Designing a nanobody against a dinitrogenase iron-molybdenum cofactor biosynthesis domain-containing protein

Our target is this protein from Eubacteriales, or possibly one domain of it: MKFRIAMASSNGAEVDLHFGHANEFQIYEIDGEAHHFVESRYTRPCCQHQSHSASRFDKVIELLSDCEAIFVSQIGGGAADYLISKGIRVFEAPYRIDEVLQITLEQGLLDTRERP

Our starting nanobody, numbered sequentially rather than by an antibody scheme, is: EVQLQASGGGFVQPGGSLRLSCAASGYSPSYYLMGWFRQAPGKEREFVSAIDLLQVGKTYYADSVKGRFTISRDNSKNTVYLQMNSLRAEDTATYYCAPARSEDDLYNLGKIPYWGQGTQVTVSS

Modelled complex:
């Protein structure tokens, strides 16, 4: 099964950007146990000084509308709750992208089969 | 270096509340779950609750505590809490926090790599 995820990263190697300050996302496509880098996407940061509006979160959601999960270094509770309410899985994983991908795939954290 | 410190235990009457804290640092991201476990005298240690340290909003509860206990994590992400409400005598135990690398390991305690000192919770009238 194929899907995409977004890594908030300034350098393409680490998940190093806080969601509120993230201006760059590295997109990966997941296909079973395989993955590959797709592209970088850029935006204006959605928040500063914890000031925000839902419309700024919506712009990031639109930018990443083909992604099922977002990986950031940190995210505030309100922003995380909003993204989750829109059906986006949110991860705080301030590590190397290759390490994050390995752990996530090995542990099945991106498994889309959800049963109550 | 892994650091695990559980605290916040005490004596409380039935129906009361306590909040446990686990200060944790230095563990590998592959141990992405932080769990609370408990052991009553003469019994085996058992799973209570866990929180996913990577996926925001994902938590786990043993059936015996569902609806009464709430696991959470502070804004600094260095501390995991267990809010225990509607406490019963059966909740009396030493409580431990420990990391786990999978949901299955929460029920296979031989796979838990580190156990810190526990904190005693006593529920008695």
């Amino acid at each position: 099964m194929k899907f995409r995820i977004a890594m908030a990263s300034s350098n393409g190697a680490e998940v190093d950007l806080h969601f509120g300050h993230a201006n760059e996302f590295q997109i990966y496509e997941i296909d079973g146990e395989a993955h590959h880098f797709v592209e970088s996407r850029y935006t204006r940061p959605c928040c500063q000084h914890q000031s925000h509006s839902a419309s700024r979160f919506d712009k990031v959601i639109e930018l990443l509308s083909d992604c099922e999960a977002i990986f950031v270094s940190q995210i505030g509770g309100g922003a995380a709750d909003y993204l989750i309410s829109k059906g986006i899985r949110v991860f705080e994983a301030p590590y190397r992208i290759d390490e994050v991908l390995q752990i996530t795939l090995e542990q099945g954290l991106l498994d889309t089969r959800e049963r109550p | 270096e892994v650091q695990l410190q559980a605290s916040g235990g005490g004596f409380v009457q039935p129906g009361g509340s306590l909040r446990l804290s686990c200060a944790a640092s230095g563990y590998s991201p592959s141990y992405y779950l932080m769990g609370w476990f408990r052991q009553a005298p003469g019994k085996e240690r058992e799973f209570v609750s866990a929180i996913d340290l990577l996926q925001v909003g994902k938590t786990y509860y043993a059936d015996s505590v569902k609806g009464r206990f709430t696991i959470s994590r502070d804004n600094s992400k260095n501390t995991v809490y267990l809010q225990m409400n509607s406490l019963r005598a059966e909740d009396t135990a030493t409580y431990y926090c420990a990391p786990a690398r999978s949901e299955d390991d929460l029920y296979n305690l031989g796979k838990i790599p580190y156990w810190g000192q526990g904190t005693q919770v006593t529920v008695s009238s």

Every structure and every change in binding here is a computer prediction, not a measurement.

Mutant 1. We begin with L54Y, in the binder's CDR2. The leucine lies against target A93, and its backbone hydrogen bonds to that of target E92. Carrying L54Y, the binder is predicted to be severely impaired in binding relative to the starting design, so we keep leucine. No reliable docked arrangement emerges. Perhaps tyrosine is too bulky where the two backbones come so close.

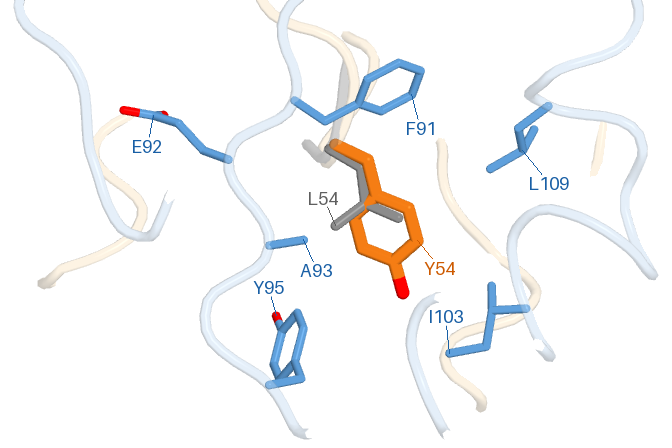
L54Y near target E92 and A93, with the old side chain gray, the new one orange and target residues blue. The close-ups each come from a single predicted structure, whose polar contacts are dashed; the text goes by what most predictions agree on, which may be fewer bonds.

Mutant 2. Next is P29I, in CDR1, where the proline rests on target Y95 and I103. At a quick look, P29I seems to help predicted binding, and it becomes the best design so far. Isoleucine has the same two partners, so the contacts alone don't explain the gain. Its larger, branched side chain may cover this hydrophobic patch more fully.

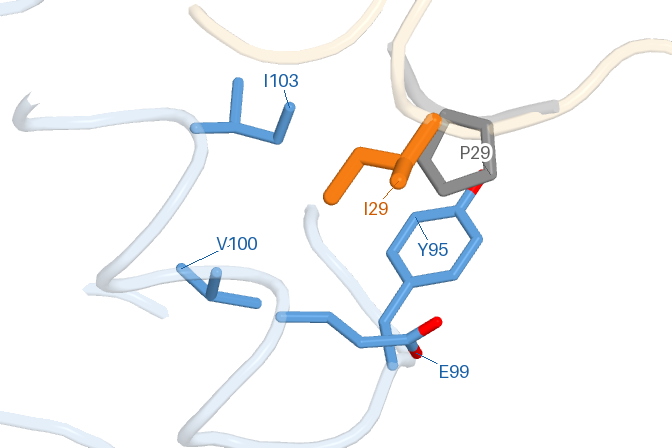
P29I beside target Y95 and I103.

Mutant 3. Now we try L54H. The leucine holds its backbone bond to target E92 and, in this background, touches both A93 and L109. Following L54H, the modelled complex is far less stable than with the best design so far, and leucine stays. The binder's placement is again uncertain. A rigid, polar ring is plausibly a poor substitute between two aliphatic neighbors.

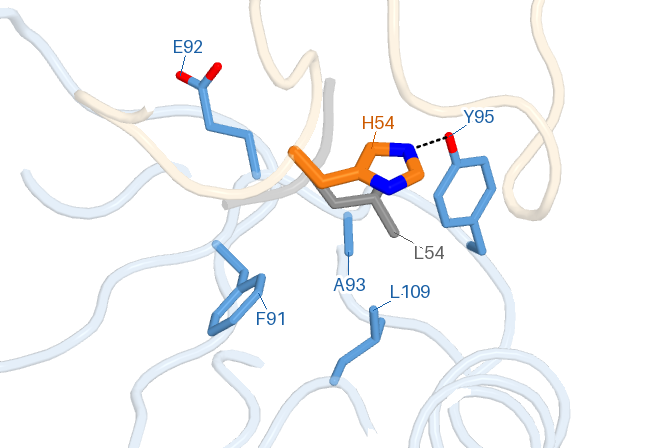
L54H with target E92, A93 and L109.

Mutant 4. One position along comes Q55I, replacing a glutamine that leans on target F91. Relative to the best design so far, Q55I is expected to bind much worse, and we drop it. Yet isoleucine keeps F91 and adds target L109, while binder V56 also reaches F91. The extra contacts don't account for the loss, though a nonpolar side chain may sit badly beside the target's charged R89.

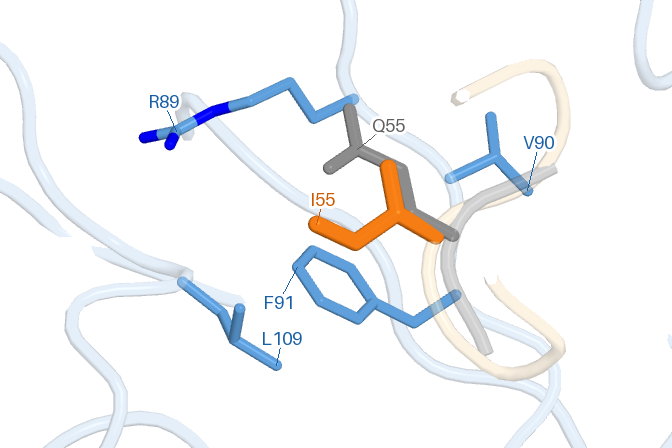
Q55I among target R89, F91 and L109.

Mutant 5. Back in CDR1, S30V replaces a serine that only grazes target I103. What S30V produces in the prediction is essentially unaltered binding, so we stay with serine. Valine settles against I103, and its backbone hydrogen bonds to target Q107. Apparently a little more hydrophobic surface here buys little.

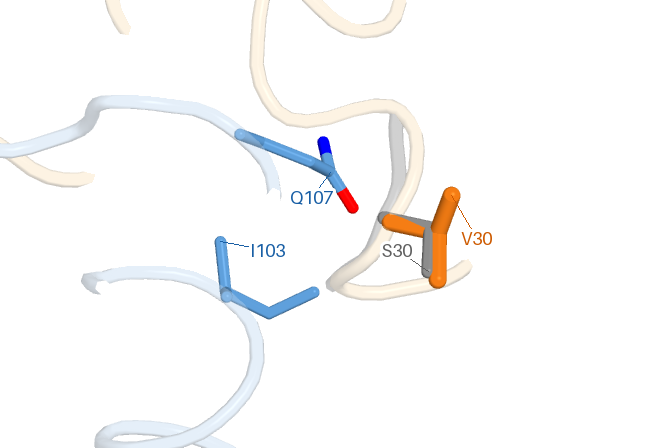
S30V next to target I103 and Q107.

Mutant 6. Y32F removes the hydroxyl from a CDR1 tyrosine nestled against target I103, Q107 and L109. Applied to this binder, Y32F is predicted to be detrimental to binding, and tyrosine remains. Phenylalanine keeps all three neighbors, so no lost contact explains it. We can infer that the hydroxyl matters, perhaps because it suits the polar surroundings of Q107.

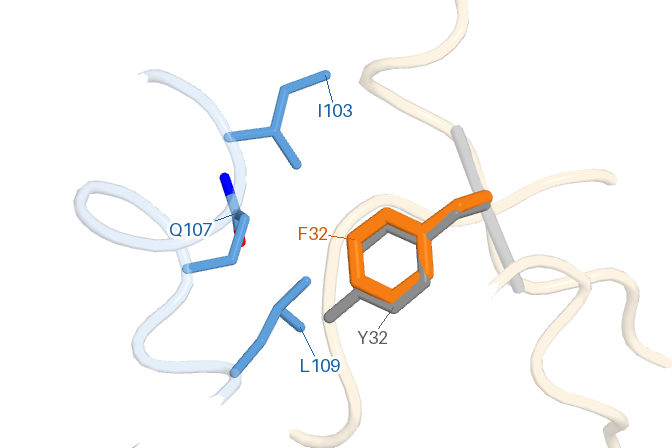
Y32F against target I103, Q107 and L109.

Mutant 7. V56A trims a CDR2 valine that touches target I84, V90 and E92 and pairs its backbone with V90. With V56A, the binder's predicted binding is greatly impaired compared with the best design so far, so valine stays. Alanine preserves both interactions with V90 but no longer reaches I84 or E92. Binder R73 gains a salt bridge to E92, which seems not to make up for the space left empty.

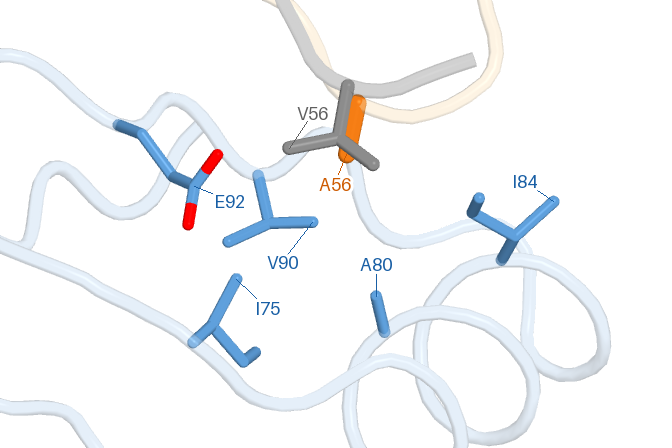
V56A facing target I84, V90 and E92.

Mutant 8. I29H puts a polar ring in place of the isoleucine covering target Y95 and I103. This replacement seems to hurt predicted binding, and we set it aside. Histidine holds on to Y95 and hydrogen bonds to target E99, but lets go of I103. The likely lesson is that an exposed hydrogen bond is worth less here than the hydrophobic contact.

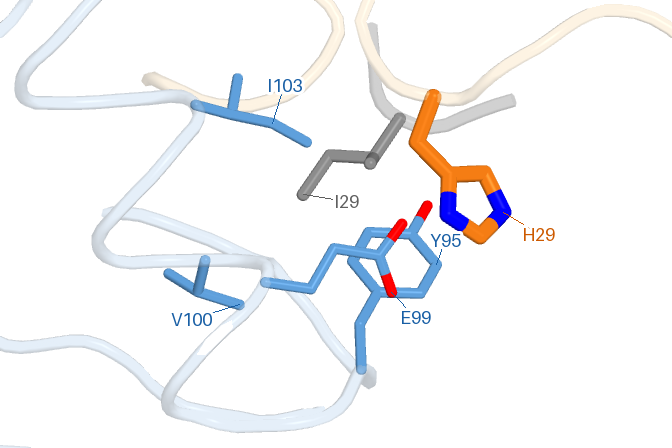
I29H with target Y95, E99 and I103.

Mutant 9. I29R offers a positive charge at the same position, where isoleucine spans target Y95 and I103. Following I29R, the complex is computed to be much less stable, and we keep isoleucine. Arginine touches Y95 and forms a salt bridge with target E99, but it too gives up I103. Even a well-matched charge appears unable to repay that loss.

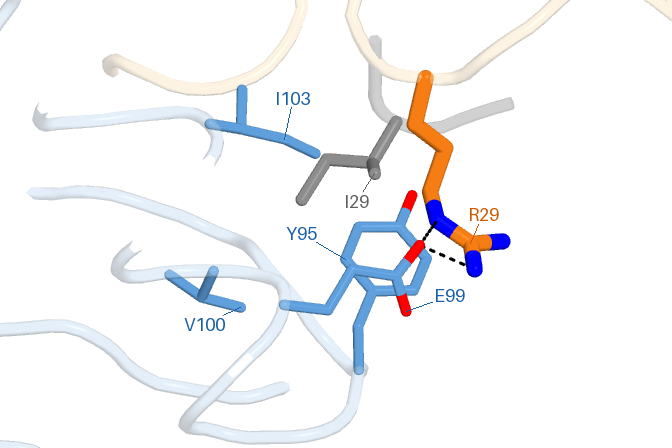
I29R with target Y95, E99 and I103.

Mutant 10. With L54S we shrink the leucine that contacts target A93 and L109 and pairs its backbone with E92. Against the best design so far, L54S is expected to bind far worse, so leucine is retained. The model finds no dependable placement. Since a small polar residue fares as badly as the two rings, this site probably needs both the shape and the hydrophobicity of leucine.

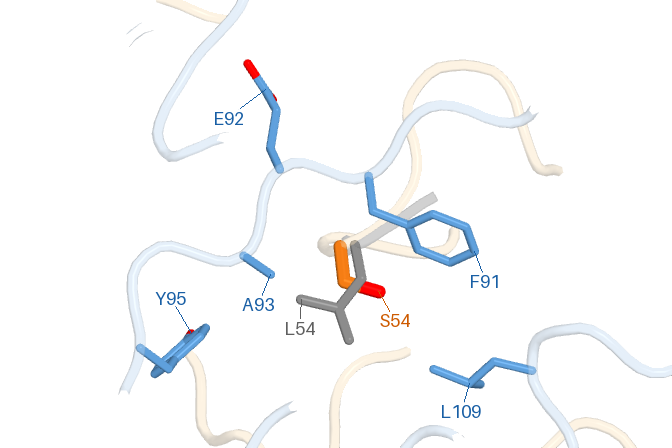
L54S laid onto the earlier design's pose, near target E92, A93 and L109.

Mutant 11. Q55E exchanges the amide of the glutamine on target F91 for a carboxylate. What this produces is tighter predicted binding, and we carry it forward with I29 as the best design so far. Glutamate keeps F91 and makes a salt bridge with target R89. That pairing, gained with almost no change of shape, probably outweighs the repulsion from binder K58, which now also lies near R89.

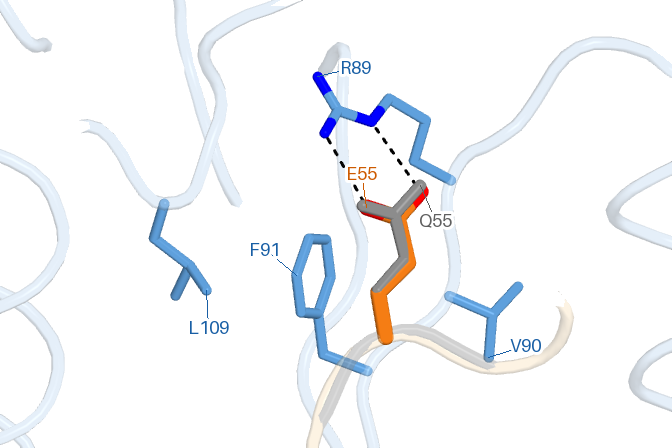
Q55E beside target R89 and F91.

Mutant 12. E55K reverses the charge of that glutamate, which bridges to target R89 and rests on F91. The replacement is predicted to be highly detrimental to binding, and glutamate stays. Lysine touches both residues, but now positive charge faces positive charge. The binder shifts: its V56 gains target F91, while S30 loses a backbone bond to Q107, Y32 leaves I103 and L54 leaves L109. Repulsion at one spot seems to disturb both loops.

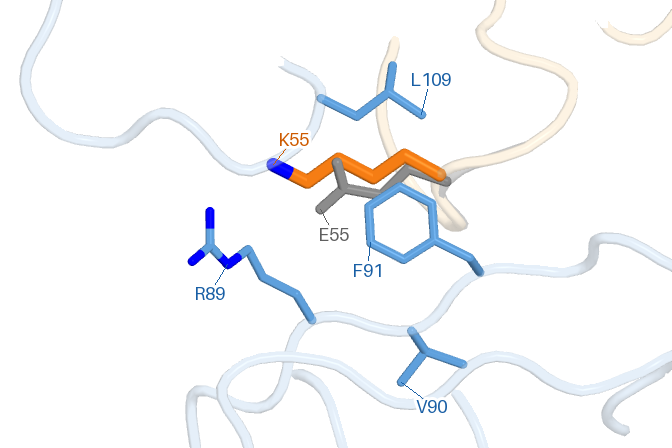
E55K beside target R89 and F91.

Mutant 13. We move to CDR3 for R101Q. The arginine lies against target Q107 and hydrogen bonds to it, with one bond involving backbone. Carrying R101Q, the binder is about unchanged in predicted binding relative to the best design so far, and we leave arginine in place. Only the backbone bond survives, which suggests that the arginine side chain contributes little.

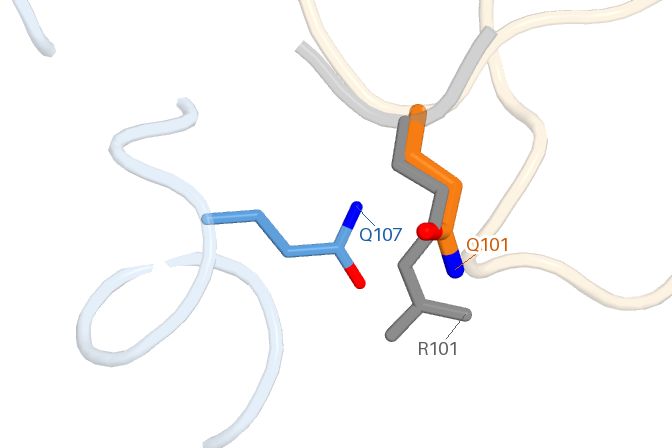
R101Q next to target Q107.

Mutant 14. Y32P puts proline where the tyrosine meets target I103, Q107 and L109. On inspection, Y32P seems to hurt modelled binding, and we discard it. Proline reaches only L109. Binder I29 picks up target V100, but S30 and R101 lose their backbone bonds to Q107, and L54 loses L109. The tyrosine may therefore help position its neighbors as well.

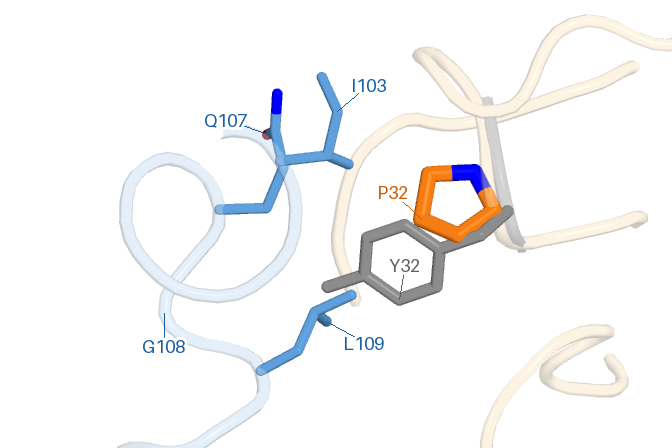
Y32P among target I103, Q107 and L109.

Mutant 15. Y32S keeps a hydroxyl but removes the ring that sits on target I103, Q107 and L109. After Y32S, the predicted complex is far less stable, so tyrosine stays. Serine merely brushes Q107 and L109, binder L54 loses L109, and binder R101 loses its hydrogen bonds to Q107. A hydroxyl seems of little use without the ring beneath it.

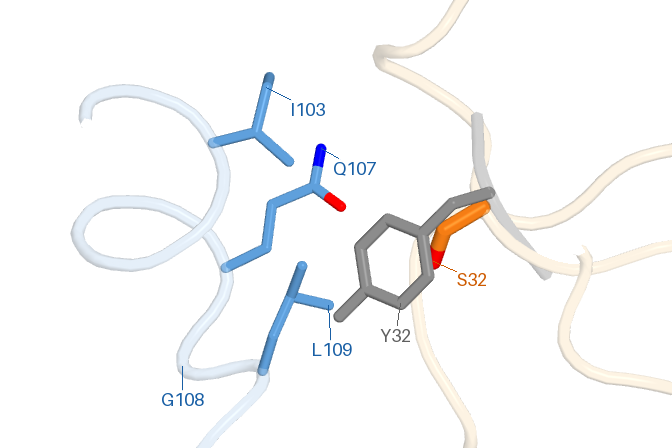
Y32S among target I103, Q107 and L109.

Mutant 16. V56P replaces the valine that fits against target I84, V90 and E92 and bonds to the V90 backbone. Compared with the best design so far, V56P is expected to bind much worse, and we keep valine. There is no trustworthy complex to inspect. Proline lacks an amide hydrogen and constrains the chain, so it may break the backbone pairing along this target strand.

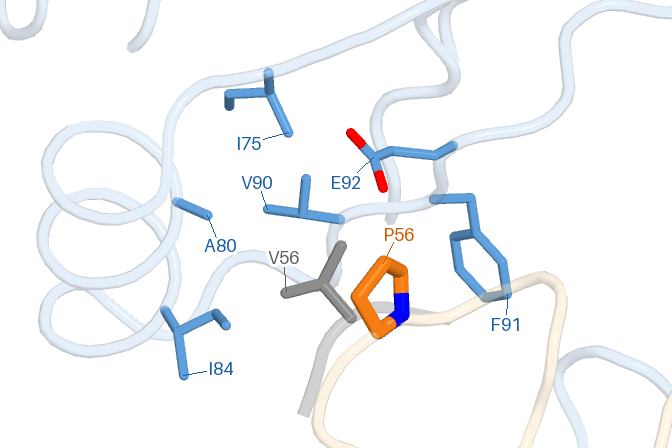
V56P laid onto the earlier design's pose, near target I84, V90 and E92.

Mutant 17. Here we make two CDR3 replacements, S102N/E103R. The serine skims target Q107, and the glutamate has no consistent partner. Together they produce tighter predicted binding, and both join the best design so far. Binder N102 still only skims Q107, but R103 hydrogen bonds to the backbone of target R113 and E114 and lies against R115 and P116. Elsewhere, binder D63 forms a salt bridge with R115, Y107 meets P116 and Y32 bonds to the Q107 backbone, while R101 gives up one hydrogen bond. Engaging the end of the target chain probably explains the gain, although we cannot separate the two replacements.

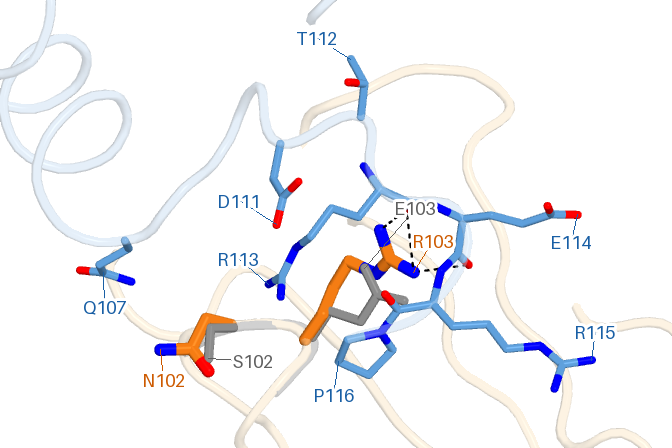
S102N/E103R with target Q107 and R113 through P116.

Mutant 18. Y32R replaces the tyrosine that now touches target I103 and L109 and hydrogen bonds to the Q107 backbone. In this binder, Y32R is predicted to be strongly detrimental to binding, so tyrosine remains. Arginine retains only L109. Binder L54 loses L109, D63 its bridge to R115, and R101 its backbone bond to Q107. A flexible, charged chain apparently cannot provide the ring's broad supporting surface.

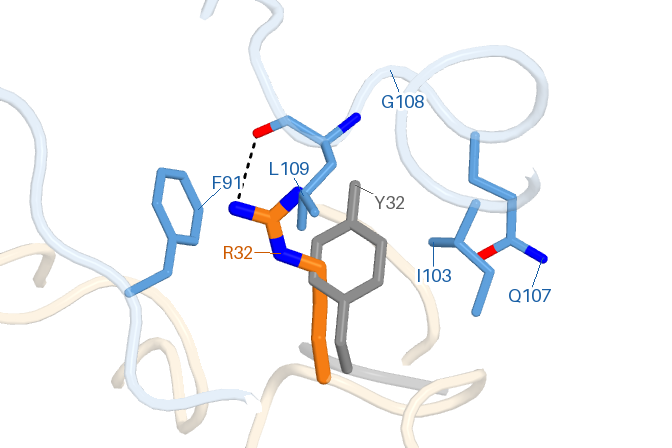
Y32R among target I103, Q107 and L109.

Our best design overall carries P29I/Q55E/S102N/E103R and is predicted to bind far better than the start, with a confidently modelled interface: EVQLQASGGGFVQPGGSLRLSCAASGYSISYYLMGWFRQAPGKEREFVSAIDLLEVGKTYYADSVKGRFTISRDNSKNTVYLQMNSLRAEDTATYYCAPARNRDDLYNLGKIPYWGQGTQVTVSS

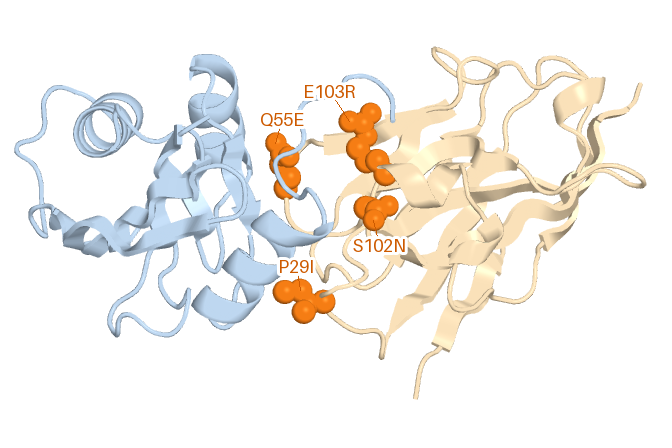
The final complex, with the target pale blue, the binder pale orange and side chains that differ from the start as orange spheres.

So what does this target want? Along its V90 to E92 strand, the predictions favor backbone pairing with CDR2, with leucine at binder position 54 and valine at 56 filling the neighboring hydrophobic spaces. Between them, they favor glutamate at 55, facing target R89. Binder K77 adds a salt bridge to target E92, though we never vary it.

In CDR1, they favor isoleucine at 29, covering target Y95 and I103, and tyrosine at 32, apparently for both ring and hydroxyl. Positions 30 and 101 each tolerate the one replacement tried. In CDR3, they favor N102 and R103 as a pair, with the arginine reaching target R113 through P116, where binder D63 and D104 bridge to R115 and R113 and binder Y107 rests on P116.

The predictions argue against rings or serine at 54, alanine or proline at 56, isoleucine or positive charge at 55, and every tested substitute for Y32. They also argue against trading position 29's hydrophobic contact with target I103 for a polar bond to E99.